# Tuning a nanobody against an Activator of Hsp90 ATPase homologue domain

The target is an Activator of Hsp90 ATPase homologue 1/2-like C-terminal domain-containing protein.

Target sequence: METTDKQTFGIYHTFWIRSTISKVFSAISSPEQLILWWPQKCSGKPEIGESYNFYFTPEYDWFGTVSKVEENKAFHIKMVDSDKDWDPTSFGFELEEDGTMVKVSFWHKGWENQNEHFKISSYCWAILLQGLKNYLEKGEVLPFEERS

Starting nanobody: EVQLLESGGGEVQPGGSLRLSCAASGFTLSYYPMSWYRQAPGKQREWVSTIKIWGLKLYAESVKGRFTISRDNAKNTLYLQMSSLRAEDTAVYYCAKAKLPIGRKPDNEELYDYWGQGTLVTVKP

Co-folded model of the target and the binder:
């Protein structure tokens, strides 16, 4: 069998949120919670194979499929219909309790290139994830126009 | 080298329409917030409109409902469709490329690292 090396790249963020693991899991998986820190509108169910819609604006109306869900532990999305360089990618969260905090391991993998959009996405993710942390710790909900 | 080249300015009667273009090179336009600014004779440059990287469109109150910002990613070009033009819209119009993050107040000129040379719009009295 002939194989070729296919290098893909990933964006990774590790951070801690002072909250309960069930609240963190709800915030990263529930459509009603996702709209408080990420897309303008969202639909889906956190069940393997279910379609999520991440609606930002008419030009950015994205879809993904749940590829992994373990309650209070993991939630992964495979992108389906999004940007050309996002389409081959997946993103996900792994959660673990750490005393009064939850350790969040975020990743966005499967990028074919470390292009300009990859670098910008890494920064935009950091801003959005700080927004998630602020929401869960302080109750701060930024209007959609103020998110990254 | 980043370049922004505005075009489409000209003279128009009150109530008329005009479409401005801003051709971008040296970067991918859709990866950055982009804005239109304008400067009337004897006035400071003022913010007109912004399109953010997720496609959110923001407008100055004085142009809301009359101006539409848009972009064509395949042509790497920003547009400003202006309608119901008034004498007070007479100005040199500039497109500008933002740094990240732009935040909620895109009217701060420090947020922009590249500017075009401008295109003149004149609305007859």
């Amino acid at each position: 069998m002939e194989t070729t090396d296919k290098q893909t790249f990933g964006i990774y963020h590790t951070f801690w949120i002072r909250s309960t693991i069930s609240k963190v899991f709800s915030a990263i998986s529930s459509p009603e919670q996702l709209i408080l820190w990420w897309p303008q509108k969202c639909s889906g169910k956190p069940e393997i194979g279910e379609s999520y819609n991440f609606y930002f604006t008419p030009e950015y109306d994205w879809f993904g499929t749940v590829s992994k869900v373990e309650e209070n532990k993991a939630f992964h999305i495979k992108m389906v219909d999004s940007d050309k360089d996002w389409d081959p990618t997946s993103f996900g969260f792994e959660l673990e309790e750490d005393g009064t905090m939850v350790k969040v391991s975020f990743w966005h993998k499967g990028w074919e290139n470390q292009n300009e959009h990859f670098k910008i996405s890494s920064y935009c993710w950091a801003i959005l994830l700080q927004g998630l942390k602020n929401y869960l710790e302080k109750g701060e909900v930024l209007p959609f126009e103020e998110r990254s | 080298e980043v370049q922004l080249l505005e075009s489409g300015g000209g003279e128009v009667q009150p109530g008329g329409s005009l479409r401005l273009s801003c051709a971008a090179s040296g970067f991918t336009l859709s990866y950055y917030p982009m804005s239109w600014y304008r400067q009337a004779p004897g006035k400071q440059r003022e913010w007109v409109s912004t399109i953010k990287i997720w496609g959110l469109k923001l407008y100055a109150e004085s142009v809301k409902g009359r101006f539409t910002i848009s972009r064509d990613n395949a042509k790497n070009t920003l547009y400003l469709q202006m309608s119901s033009l008034r004498a007070e819209d007479t100005a040199v119009y500039y497109c500008a490329k933002a740094k990240l993050p732009i935040g909620r107040k895109p009217d701060n000129e420090e947020l922009y690292d590249y500017w075009g040379q401008g295109t003149l719009v004149t609305v007859k009295p």

Numbering is sequential along each chain, not by an antibody scheme. Every structure and outcome here is a model prediction, not an experimental result.

The target offers an aromatic patch on its strands (Phe56, Tyr60, Trp62), a helical face (Glu116 to Ile127) and an acidic C-terminal stretch (around Glu145 and Glu146). The nanobody's CDR1 meets the helix, CDR2 spans the aromatic patch and the acidic stretch, and CDR3 reaches both the helix and that stretch. The starting nanobody is our first working design.

## Mutant 1

The edit is lysine in place of Arg104, a CDR3 residue that lies against target Glu146 and forms a salt bridge with it. The predicted effect is neutral for binding, so arginine stays. Lysine still meets the glutamate but loses the bridge, suggesting that this pairing contributes little.

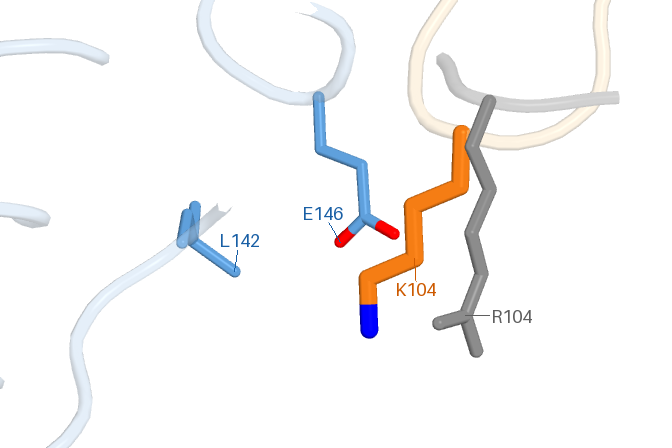
Lysine (orange) replaces Arg104 (gray), with target Leu142 and Glu146 in blue. Here and below, any dashes link polar atoms that lie close in one sampled model; the text follows the consensus of the predictions, so the two can differ.

## Mutant 2

This mutant combines lysine in place of Gly103, which grazes target Glu145, with lysine in place of Arg104, the partner of target Glu146. Judged against the working design, the pair leaves predicted binding about the same and is dropped. Lys103 reaches target Ile127 and nanobody Pro101 gains target Cys124, but Lys104 has no lasting contact. Gains and losses may cancel.

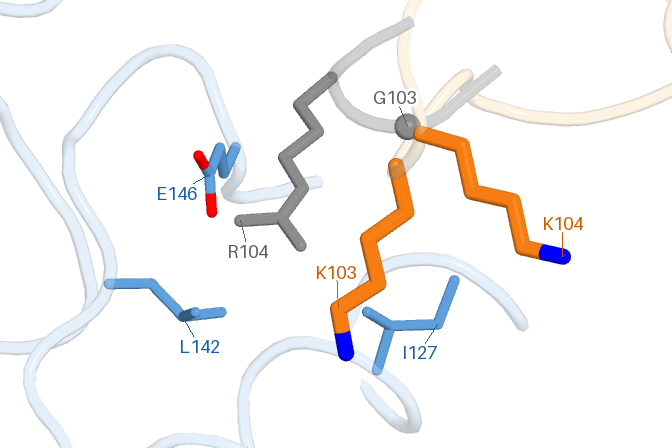
Lysines replace Gly103 and Arg104, with target Ile127, Leu142 and Glu146.

## Mutant 3

Next is proline in place of Lys99, a CDR3 residue with no consistent target contact. Our calculations indicate that this favors complex formation, and Pro99 joins the working design.

Proline itself only brushes target Ile120. Elsewhere, nanobody Tyr31, Lys52 and Ile53 gain hydrogen bonds to target Asp85, Ser148 and Tyr60, respectively, while nanobody Tyr32 and Leu100 lose their packing against target Ile120. Proline restricts the backbone, so it may help by setting the loop's shape.

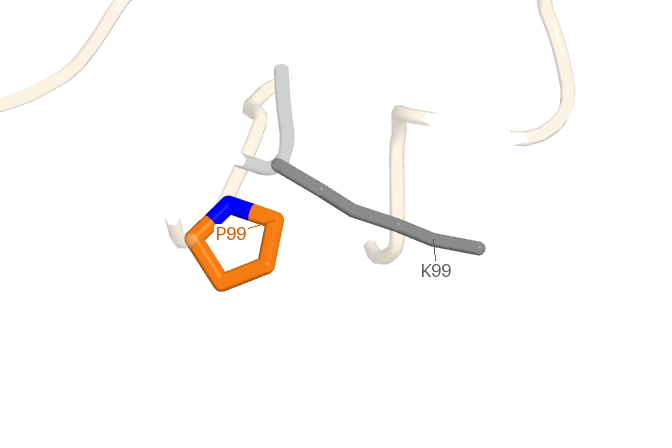
Proline replaces Lys99, with no target residue near enough to draw.

## Mutant 4

CDR2 takes tyrosine in place of Trp54 and alanine in place of Leu56. The tryptophan nestles against target Phe56, Tyr60, Trp62 and Trp86, with a backbone hydrogen bond to target Thr57. The leucine rests on target Phe144 and Glu145.

The computed effect on binding is neutral, and neither edit is kept. Tyrosine retains every target partner except Trp86, alanine keeps the leucine's partners, and nanobody Leu58 settles against target Glu145. The smaller side chains apparently cover the surface adequately.

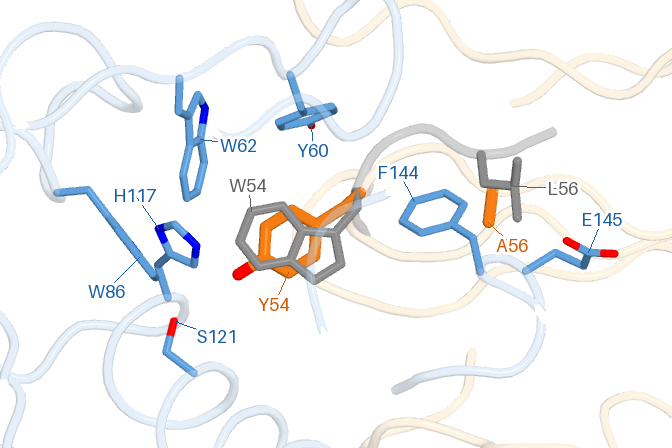
Tyrosine and alanine replace Trp54 and Leu56, with target residues including Tyr60, Trp62, Phe144 and Glu145.

## Mutant 5

Valine goes in place of Gly103, which skims target Glu145, Glu146 and Ser148. Against the working design, modelled binding is essentially unchanged, so glycine stays. Valine lightly touches target Ser148. Extra packing elsewhere against target Ile120 and Ile127 may offset lost hydrogen bonds to target Tyr60, Asp85 and Glu116.

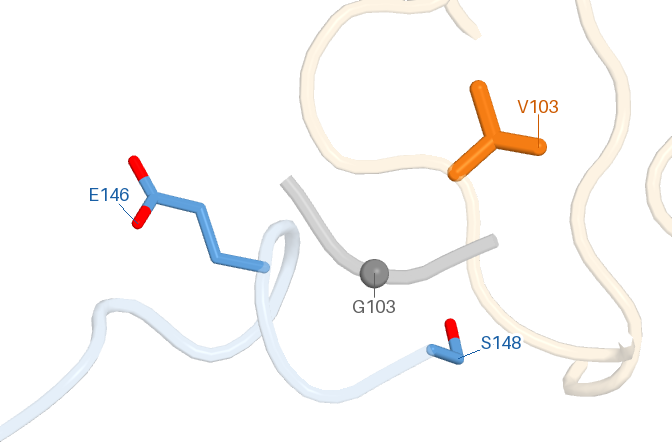
Valine replaces Gly103, with target Glu146 and Ser148.

## Mutant 6

Now alanine goes in place of Gly103, at the edge of the target's acidic stretch. The calculations find it neutral toward complex formation, and it is set aside. Alanine just grazes target Ser148, and nanobody Tyr32 regains target Ile120. A methyl group here probably buries too little surface to matter.

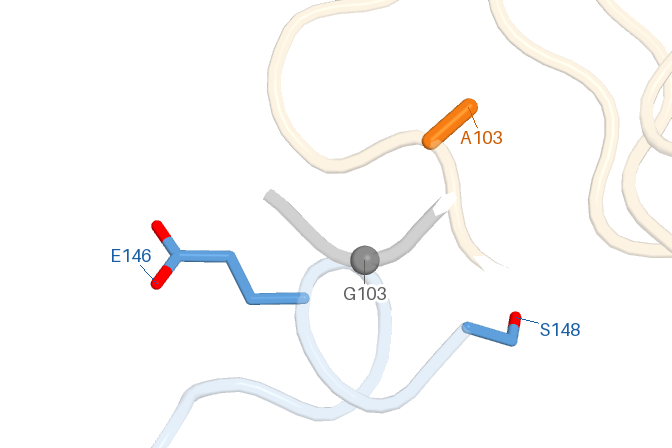
Alanine replaces Gly103, with target Glu146 and Ser148.

## Mutant 7

The edit is isoleucine in place of Trp54, which covers the target's aromatic patch. The expected effect on binding is neutral, so tryptophan remains. Isoleucine keeps target Phe56, Tyr60 and the backbone bond to Thr57, trading target Trp62 and Trp86 for Phe144. Nanobody framework residue Arg71 loses its hydrogen bond to target Tyr60. A hydrophobic side chain seems sufficient here, even without a ring.

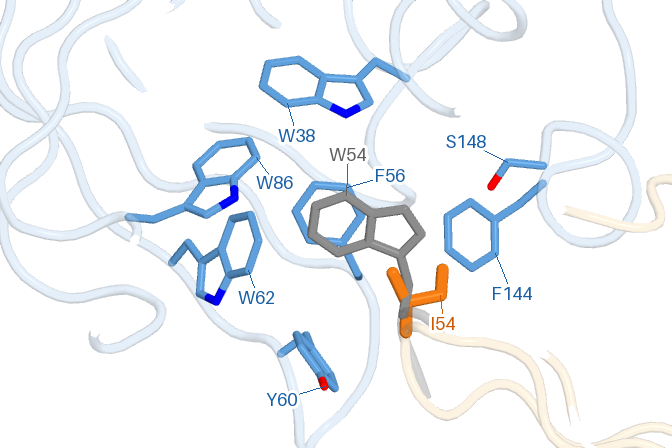
Isoleucine replaces Trp54, with target residues including Phe56, Tyr60, Trp62 and Phe144.

## Mutant 8

Glutamate goes in place of Trp54, against the same aromatic patch. Judged against the working design, it greatly diminishes predicted binding and is rejected. The mutant cannot be placed reliably on the target, so there are no new contacts to read. A likely cause is the cost of stripping water from a carboxylate among aromatic rings, on an already acidic surface.

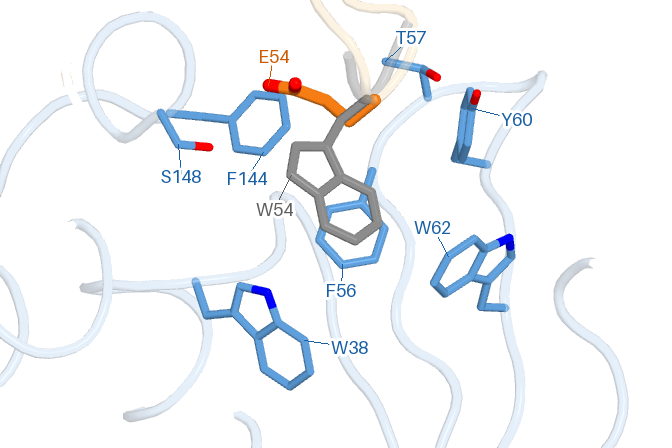
Glutamate replaces Trp54, overlaid on the working design's pose, with target residues including Phe56, Thr57, Tyr60 and Trp62.

## Mutant 9

This time asparagine goes in place of Gly103, which lightly contacts the target's C-terminal stretch. Our calculations show little change in complex formation, and glycine is retained. Asparagine reaches target Ile127, while nanobody Arg104 loses packing against target Glu146 and nanobody Lys52 shifts a hydrogen bond from the backbone of target Ser148 to that of Arg147. It looks like an even trade.

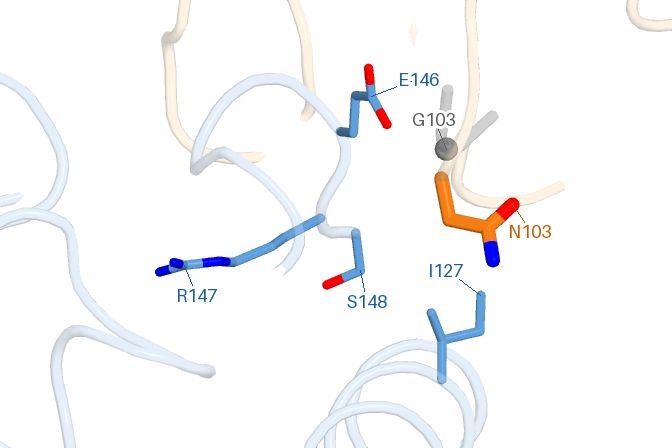
Asparagine replaces Gly103, with target Ile127, Glu146, Arg147 and Ser148.

## Mutant 10

CDR1 takes lysine in place of Ser30, which only brushes target Tyr60. The predicted effect is favorable for binding, and Lys30 is carried forward.

Lysine makes glancing contact with target Tyr60 and Asp83. The hydrogen bonds from nanobody Tyr31 and Ile53 disappear, as does packing between nanobody Trp54 and target Trp86. These contacts do not explain the gain, though longer-range attraction to the acidic target is plausible.

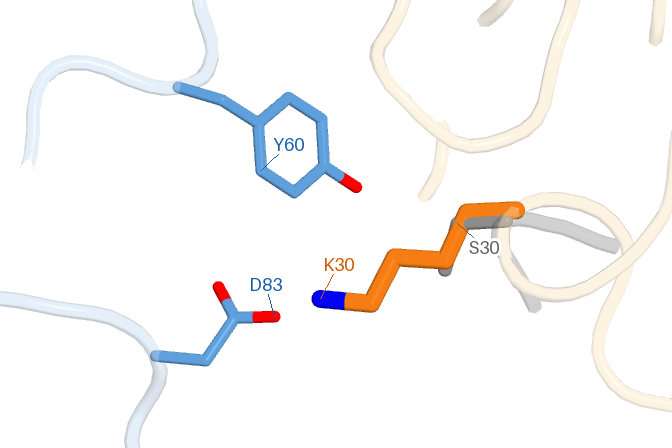
Lysine replaces Ser30, with target Tyr60 and Asp83.

## Mutant 11

Tyrosine goes in place of Trp54, which now hydrogen-bonds to target Ser148 as well as covering the aromatic patch. Relative to the working design, computed binding is about the same, and the edit is dropped. Tyrosine loses that bond but keeps the packing and the backbone bond to target Thr57, while nanobody Ile53 regains its bond to target Tyr60. Either ring seems to serve.

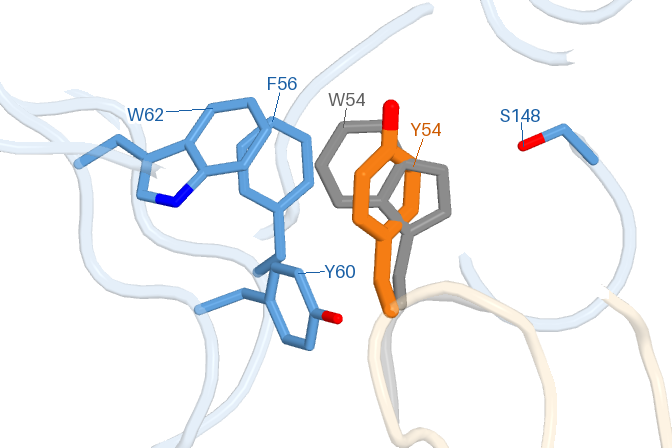
Tyrosine replaces Trp54, with target Phe56, Tyr60, Trp62 and Ser148.

## Mutant 12

The edit is aspartate in place of Leu58, a CDR2 residue just touching target Glu145. Our calculations indicate that this disfavors complex formation, so leucine stays. Aspartate finds no stable partner, and added contacts elsewhere, such as nanobody Trp54 with target Phe144, do not compensate. Repulsion from the nearby glutamate is a reasonable inference.

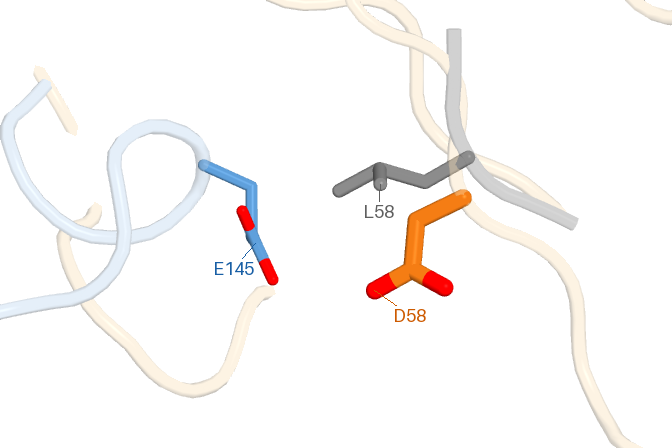
Aspartate replaces Leu58, with target Glu145.

## Mutant 13

This mutant has methionine in place of Trp54, on the target's aromatic patch, and serine in place of Gly103, which skims the acidic stretch. The modelled effect is favorable for binding, and both enter the working design.

Flexible, hydrophobic methionine keeps target Phe56, Tyr60, Trp62 and the backbone bond to Thr57. Serine adds a hydrogen bond to the backbone of target Glu146. Nanobody Arg104 loses its salt bridge to that glutamate; in this pose their backbones are hydrogen-bonded, and the arginine pairs with target Glu140 and lies against target Leu142. A better fit at the patch or firmer CDR3 anchoring could be responsible, but neither edit is tested alone.

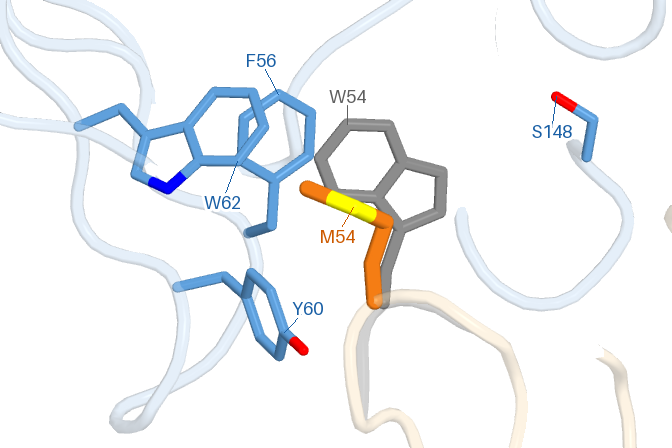
Methionine replaces Trp54, with target Phe56, Tyr60, Trp62 and Ser148.

## Mutant 14

CDR3 takes tyrosine in place of Pro101, which is tucked against target Ile120, Tyr123, Cys124, Ile127 and Ser148. Judged against the working design, predicted binding is diminished, so proline stays. Tyrosine keeps only target Tyr123 and Ile127, and nanobody Arg104 loses its hold on target Glu140, Leu142 and Glu146. The larger ring probably fits poorly and displaces the loop.

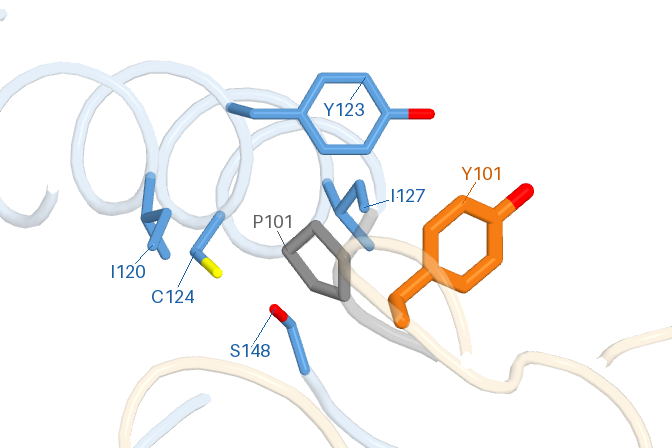
Tyrosine replaces Pro101, with target Ile120, Tyr123, Cys124, Ile127 and Ser148.

## Mutant 15

Histidine goes in place of Tyr31, a CDR1 residue lying against target Glu116 and His117. The calculations rate it neutral toward complex formation, and tyrosine is kept. The smaller ring holds only target His117, while nanobody Ile53 gains target Ile120, perhaps making up the difference.

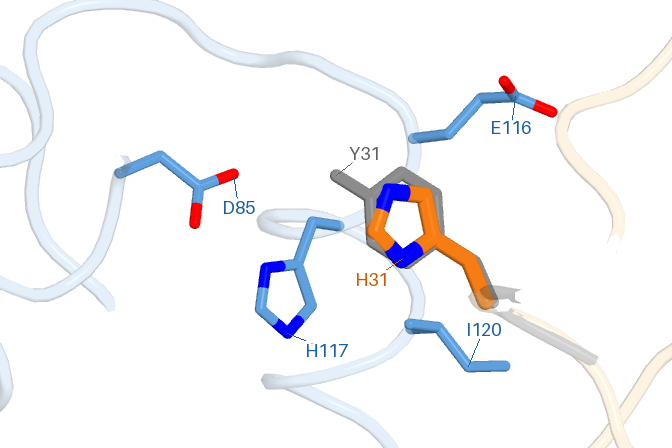
Histidine replaces Tyr31, with target Asp85, Glu116, His117 and Ile120.

## What this target wants from a binder

The best design overall is: EVQLLESGGGEVQPGGSLRLSCAASGFTLKYYPMSWYRQAPGKQREWVSTIKIMGLKLYAESVKGRFTISRDNAKNTLYLQMSSLRAEDTAVYYCAKAPLPISRKPDNEELYDYWGQGTLVTVKP

It carries Lys30, Met54, Pro99 and Ser103. Its predicted binding is far better than the starting nanobody's, with moderate confidence in the modelled interface.

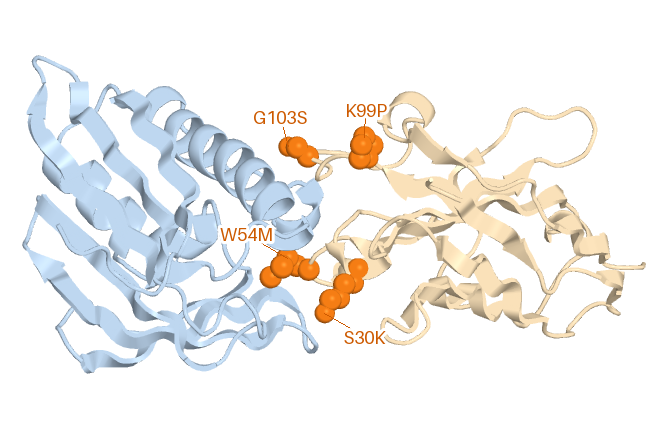
The final complex shows the target in pale blue, the nanobody in pale orange and the changed side chains as orange spheres.

The predictions favor a sizeable, largely hydrophobic side chain at nanobody position 54, facing the target's aromatic patch. Tryptophan, tyrosine and isoleucine perform alike, and methionine does better when paired with Ser103. Position 103 is otherwise tolerant.

Along the target's helix, they favor compact Pro101 over bulky tyrosine, with Pro99 probably shaping the loop. Nanobody Thr28, Tyr32 and Leu100 also engage the helix, while Lys52 and Arg71 hydrogen-bond to the acidic stretch and aromatic patch, respectively, though these positions are untested. Position 31 accepts tyrosine or histidine, and position 104 accepts arginine or lysine in the starting context.

At the rim, the predictions prefer lysine to serine at nanobody position 30. They argue against negative charge at position 58, beside target Glu145, and most strongly at position 54, among the target's aromatic rings.